Researcher: This site mixes greasy side chains, charged groups and exposed backbone, so a binder must cover hydrophobic surface without stranding polar atoms. The target is Sphingobacterium immunity protein 50 of a polymorphic toxin system.

Target: MVYLGKDDELLDILVNQAYLSNAVIYRINVCLIDDVLCVEVNFKIQGSKVKEMKIVFQVVKEYGFNYNSMSFFYNIEMFKLLKCDGFYYISFDPYEDDFERSTMDNDIILFEHFEAYST

Starting nanobody, numbered sequentially: EVQLVESGGGVVQPGGSLRLSCAASGFTISSYSMSWVRQAPGKGPEWVSSIWSTNGTTLYADSVKGRFTISRDNSKNTLYLQMNSLRPEDTALYYCARDKNPLWINDFDYSSQGTLVTVSS

Modeller: All structures and binding outcomes here are computed predictions, not measurements.

Researcher: Binder Asn55 hydrogen-bonds to the target's Leu4 backbone. With lysine in place of Asn55, does the predicted hold change?

Modeller: Yes, it loosens, and no reliable pose emerges. Lysine may be too long to preserve that bond.

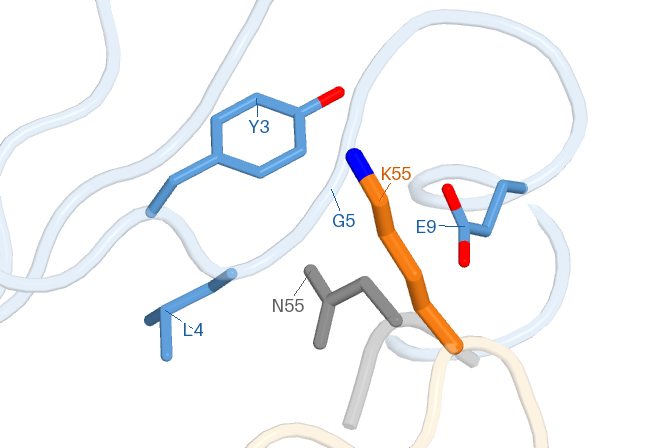
Lysine (orange) in place of Asn55 (gray), with target Leu4 and Glu9 (blue). Only one of the repeated predictions is pictured each time, with dashes for its possible hydrogen bonds; the text goes by what most predictions agree on, which may be fewer bonds.

Researcher: Binder Trp52 rests against target Leu4 and Ile13. Does phenylalanine in place of Trp52 improve predicted binding?

Modeller: Yes, it goes up, making this the running best. Both contacts persist, while hydrogen bonds elsewhere shift from target Lys49 toward Asp12 and Gln17. The smaller ring may fit more comfortably.

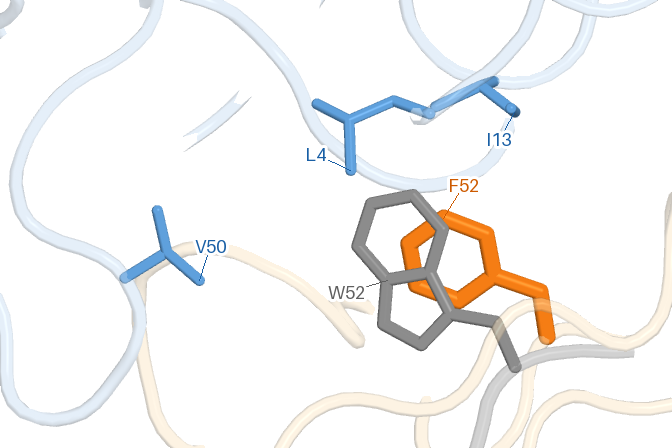
Phenylalanine in place of Trp52, with target Leu4 and Ile13.

Researcher: Next come tyrosine in place of Ser33, glutamate in place of Asp99, serine in place of Pro102 and isoleucine in place of Leu103. Ser33 and Pro102 contact target Gln17, Asp99 pairs with target Lys49, and Leu103 meets target Leu4, Ala18 and Val50. Is modelled binding tighter?

Modeller: No, it is far weaker, without a dependable pose. No single mutation can be blamed.

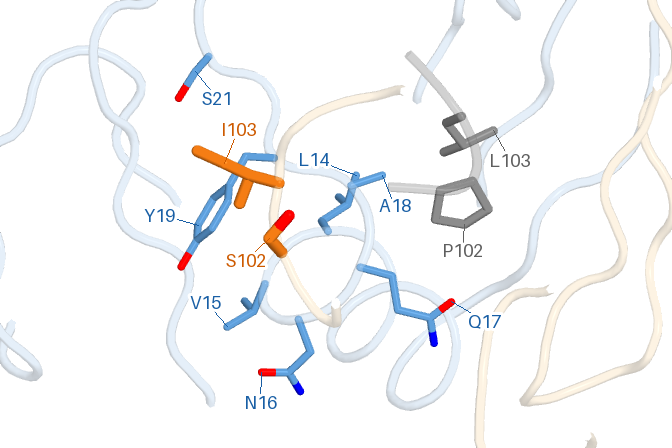
Isoleucine in place of Leu103 and serine in place of Pro102, overlaid on the earlier pose, with target Gln17 and Ala18.

Researcher: Binder Thr58 grazes target Val2. Should serine in place of Thr58 go into affinity maturation?

Modeller: No, it is predicted to undermine binding. Serine still grazes Val2, but among other changes, binder Phe52 leaves target Ile13, suggesting an indirect effect.

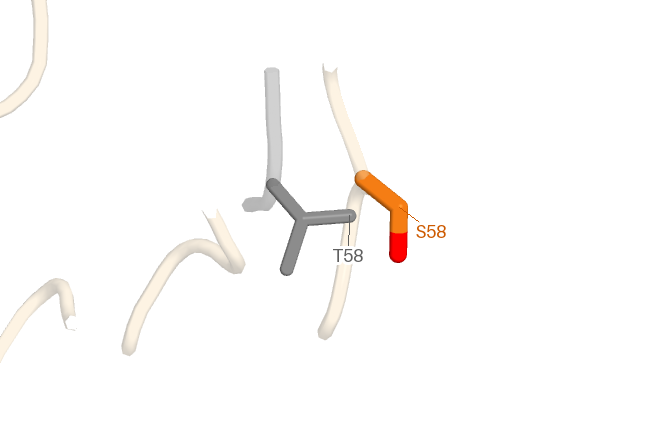
Serine in place of Thr58, with no target residue close enough to draw.

Researcher: Binder Asp99 forms a salt bridge with target Lys49. Does leucine in place of Asp99 alter the modelled hold?

Modeller: Yes, it weakens greatly, leaving no trustworthy pose, probably because leucine cannot balance the lysine's charge.

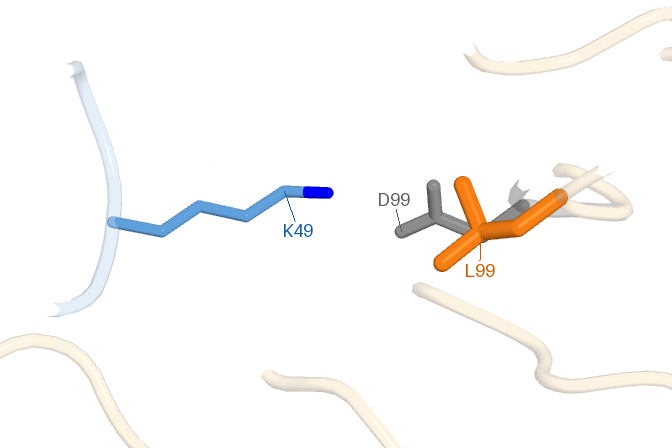
Leucine in place of Asp99, overlaid on the earlier pose, with target Lys49.

Researcher: Binder Phe52 covers target Leu4 and Ile13. Does asparagine in place of Phe52 help?

Modeller: No, predicted binding is worse. Asparagine only brushes target Leu4 and Glu9, and seems too small and polar for this patch.

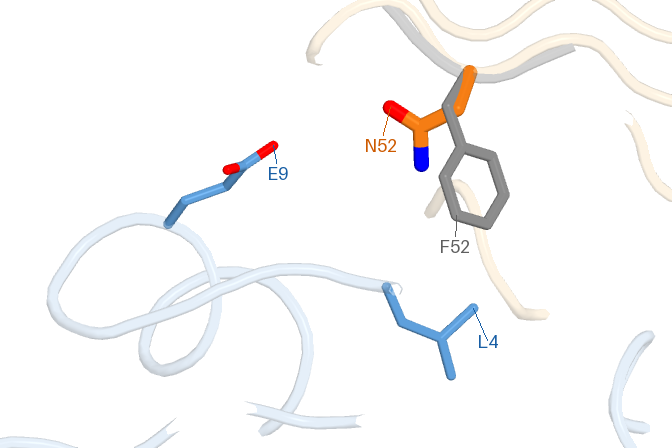
Asparagine in place of Phe52, with the old binder overlaid on the new pose beside target Leu4 and Glu9.

Researcher: Binder Asn55 still bonds to the target's Leu4 backbone. Is isoleucine in place of Asn55 expected to bind more tightly than the running best?

Modeller: No, far more weakly, and its pose is uncertain. A branched hydrocarbon cannot supply that hydrogen bond and may crowd the backbone.

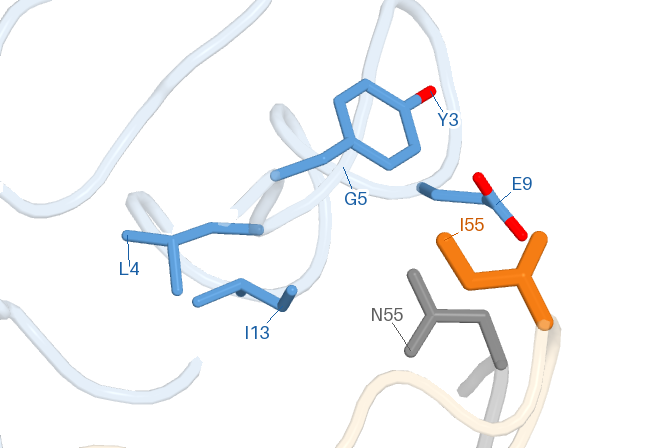
Isoleucine in place of Asn55, with target Leu4, Gly5 and Glu9.

Researcher: Binder Thr57 skims target Val2, Tyr3 and Leu4. Should valine in place of Thr57 go forward?

Modeller: Yes, it boosts predicted binding and joins Phe52 in the running best. Valine settles against target Leu4, although binder Thr54 leaves target Ile13. Exchanging a hydroxyl for a methyl probably suits this greasy strand.

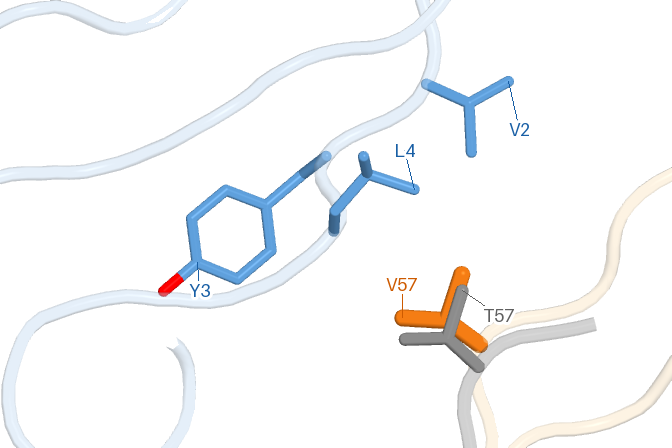
Valine in place of Thr57, with target Val2, Tyr3 and Leu4.

Researcher: Binder Ile105 hydrogen-bonds through its backbone to target Lys49. With glutamate in place of Ile105, is the computed hold different?

Modeller: Yes, it is weaker. Glutamate lies along target Gly47, Ser48 and Lys49, bonding backbone to backbone with Gly47. The pose shifts and binder Val57 and Leu59 lose packing, which may outweigh the gains.

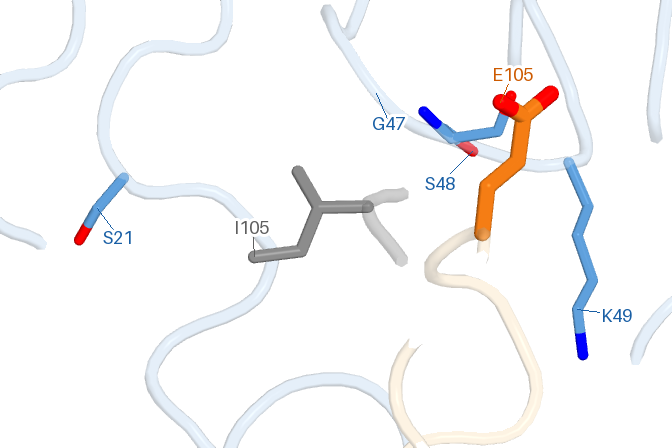
Glutamate in place of Ile105, with target Gly47, Ser48 and Lys49.

Researcher: Binder Asn101 touches target Ala18, and its backbone bonds to target Lys49. Does histidine in place of Asn101 improve things?

Modeller: No, predicted binding is much worse. Histidine keeps the backbone bond but leans on target Tyr19, while binder Asn106 loses a backbone bond to target Ser48. The ring may fit this pose poorly.

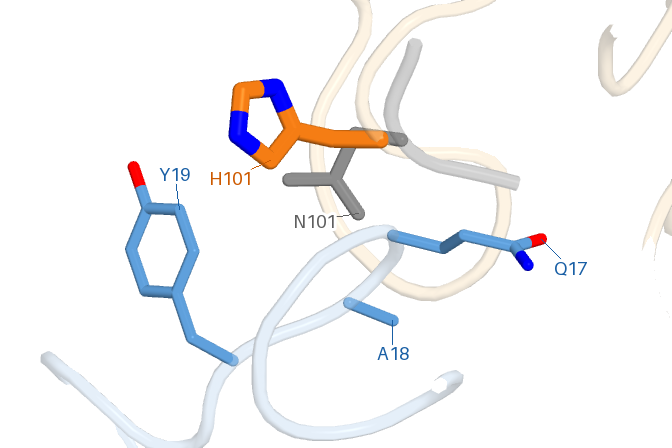
Histidine in place of Asn101, with target Ala18 and Tyr19.

Researcher: Starting from those same asparagine contacts, does tyrosine in place of Asn101 tighten modelled binding?

Modeller: No, it is far weaker. Tyrosine meets target Gln17, while binder Phe52 and Val57 lose hydrophobic contacts. Accommodating its bulk apparently disturbs packing elsewhere.

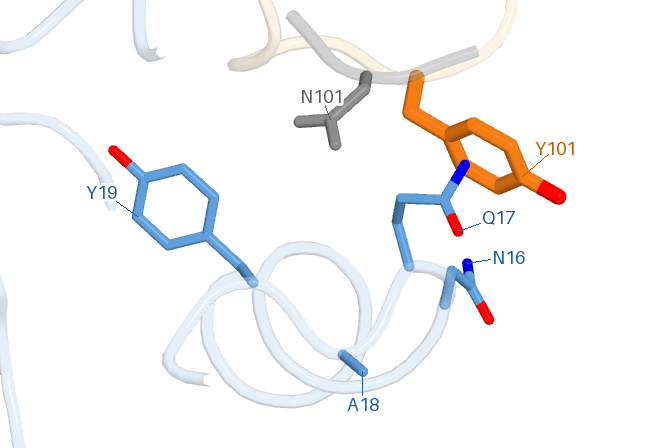
Tyrosine in place of Asn101, with target Gln17, Ala18 and Tyr19.

Researcher: Binder Ser50 currently lacks a consistent target contact. Should asparagine in place of Ser50 be kept?

Modeller: No, it is predicted to undermine binding severely. Asparagine just reaches target Lys49, and binder Trp104 and Asn106 lose hydrogen bonds to target Ser48. The larger side chain may disturb how that target loop sits.

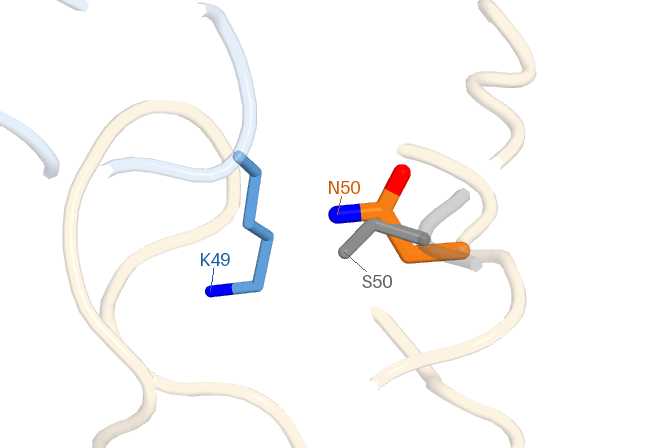
Asparagine in place of Ser50, with target Lys49.

Researcher: Consider asparagine in place of Ser53, glycine in place of both Asn55 and Asn101, and aspartate in place of Asn106. On the target, the originals respectively graze Gln17, bond to Leu4, contact Ala18 and Lys49, and bond to Ser48. Does the predicted hold change?

Modeller: Not really, so the running best stays. Of these positions, only Gly101 keeps even a faint contact, with target Lys49. The pose shifts, and hydrogen bonds from binder Ser35 and Ser50 to that lysine may compensate.

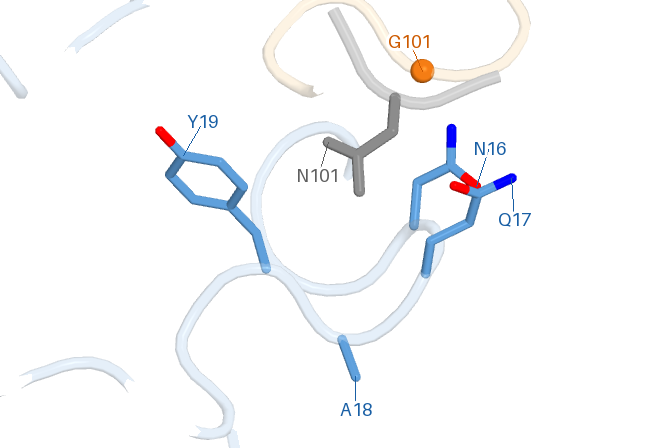
Glycine in place of Asn101, with target Gln17 and Ala18.

Researcher: Binder Lys100 brushes target Gln17. Does threonine in place of Lys100 raise predicted binding?

Modeller: No, it falls. Threonine brushes the same residue, so the contacts do not explain why.

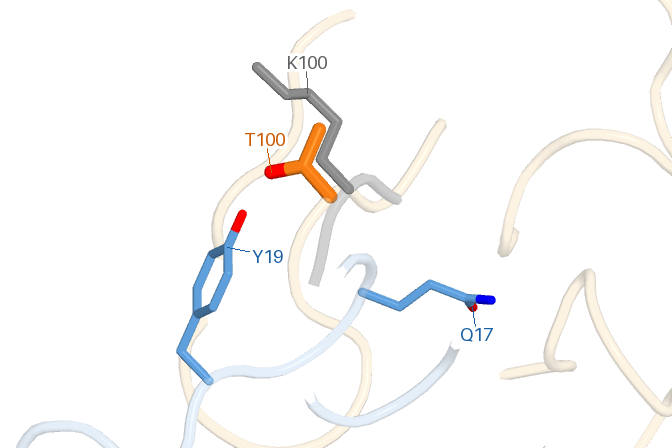
Threonine in place of Lys100, with target Gln17 and Tyr19.

Researcher: Now combine glycine in place of Ser53, threonine in place of Lys100, histidine in place of Asn101 and glutamate in place of Ile105. Ser53 and Lys100 graze target Gln17, Asn101 touches target Ala18, and the Asn101 and Ile105 backbones bond to target Lys49. Is this design predicted to bind more tightly?

Modeller: Yes, and it becomes the running best. In a shifted pose, His101 nestles among target Ile13, Asn16, Gln17 and Tyr19, hydrogen-bonding to the Ile13 and Asn16 backbones. The Thr100 and Glu105 backbones bond to target Gln17 and Gly47 respectively, while Gly53 has no lasting contact. Three of these mutations hurt individually, so the benefit probably depends on the combination.

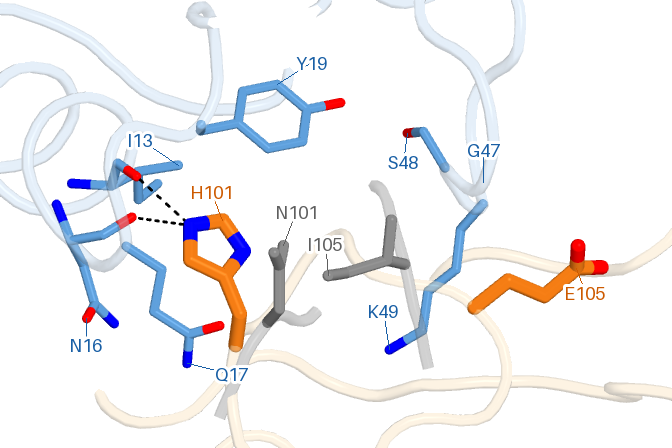
Histidine in place of Asn101 and glutamate in place of Ile105, with target Ile13, Asn16, Tyr19 and Gly47.

Researcher: Binder Glu105 bonds backbone to backbone with target Gly47. Should proline in place of Glu105 go forward?

Modeller: No, predicted binding drops sharply. Proline presses against target Gly47, Ser48 and Lys49, but that bond disappears, plausibly because proline lacks an amide hydrogen. Bonds to target Gln17 also go.

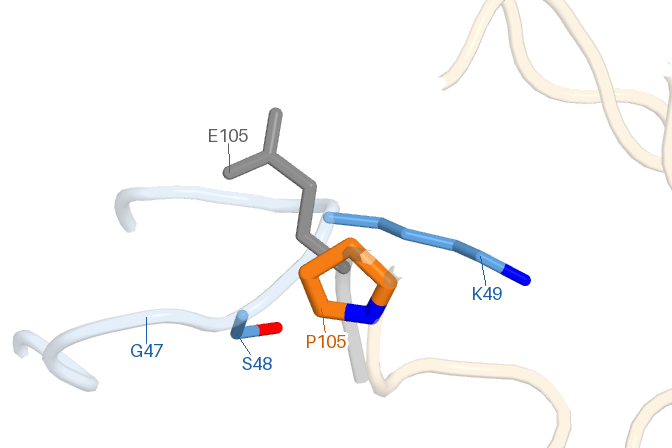
Proline in place of Glu105, with target Gly47, Ser48 and Lys49.

Researcher: Which design is best overall?

Modeller: The one carrying Phe52, Gly53, Val57, Thr100, His101 and Glu105. It is predicted to bind far better than the start, with moderate confidence in its interface.

Its sequence: EVQLVESGGGVVQPGGSLRLSCAASGFTISSYSMSWVRQAPGKGPEWVSSIFGTNGVTLYADSVKGRFTISRDNSKNTLYLQMNSLRPEDTALYYCARDTHPLWENDFDYSSQGTLVTVSS

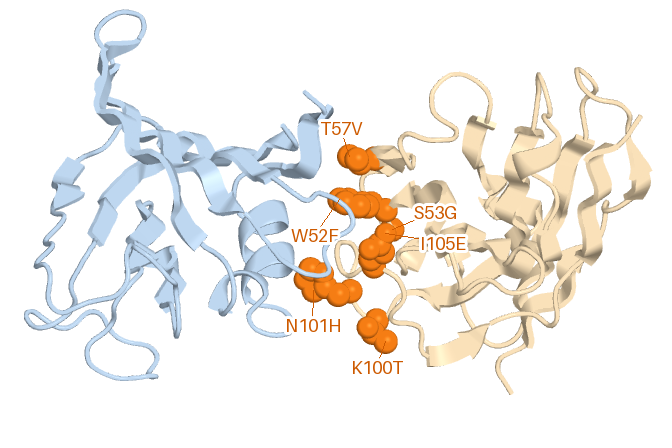
The final complex, with the target pale blue, the binder pale orange and changed side chains as orange spheres.

Researcher: What does this target want from a binder?

Modeller: The predictions favor surrounding target Lys49 with the binder's acidic Asp99, small hydroxyl-bearing Ser35 and Ser50, and aromatic Trp47. Against target Tyr3 and Leu4, they favor hydrophobic Phe52, Val57 and Leu59, with polar Asn55 nearby, now bonding to target Glu9.

The binder's long loop lays Leu103 and Trp104 against target Tyr19 and makes backbone bonds along target Gly47 to Lys49. Its Thr100, His101 and Glu105 are favored as a set alongside Gly53, but not singly.

On the binder, the predictions argue against leucine at 99, lysine or isoleucine at 55, asparagine at 50 or 52, serine at 58, a ring introduced alone at 101, and proline at 105.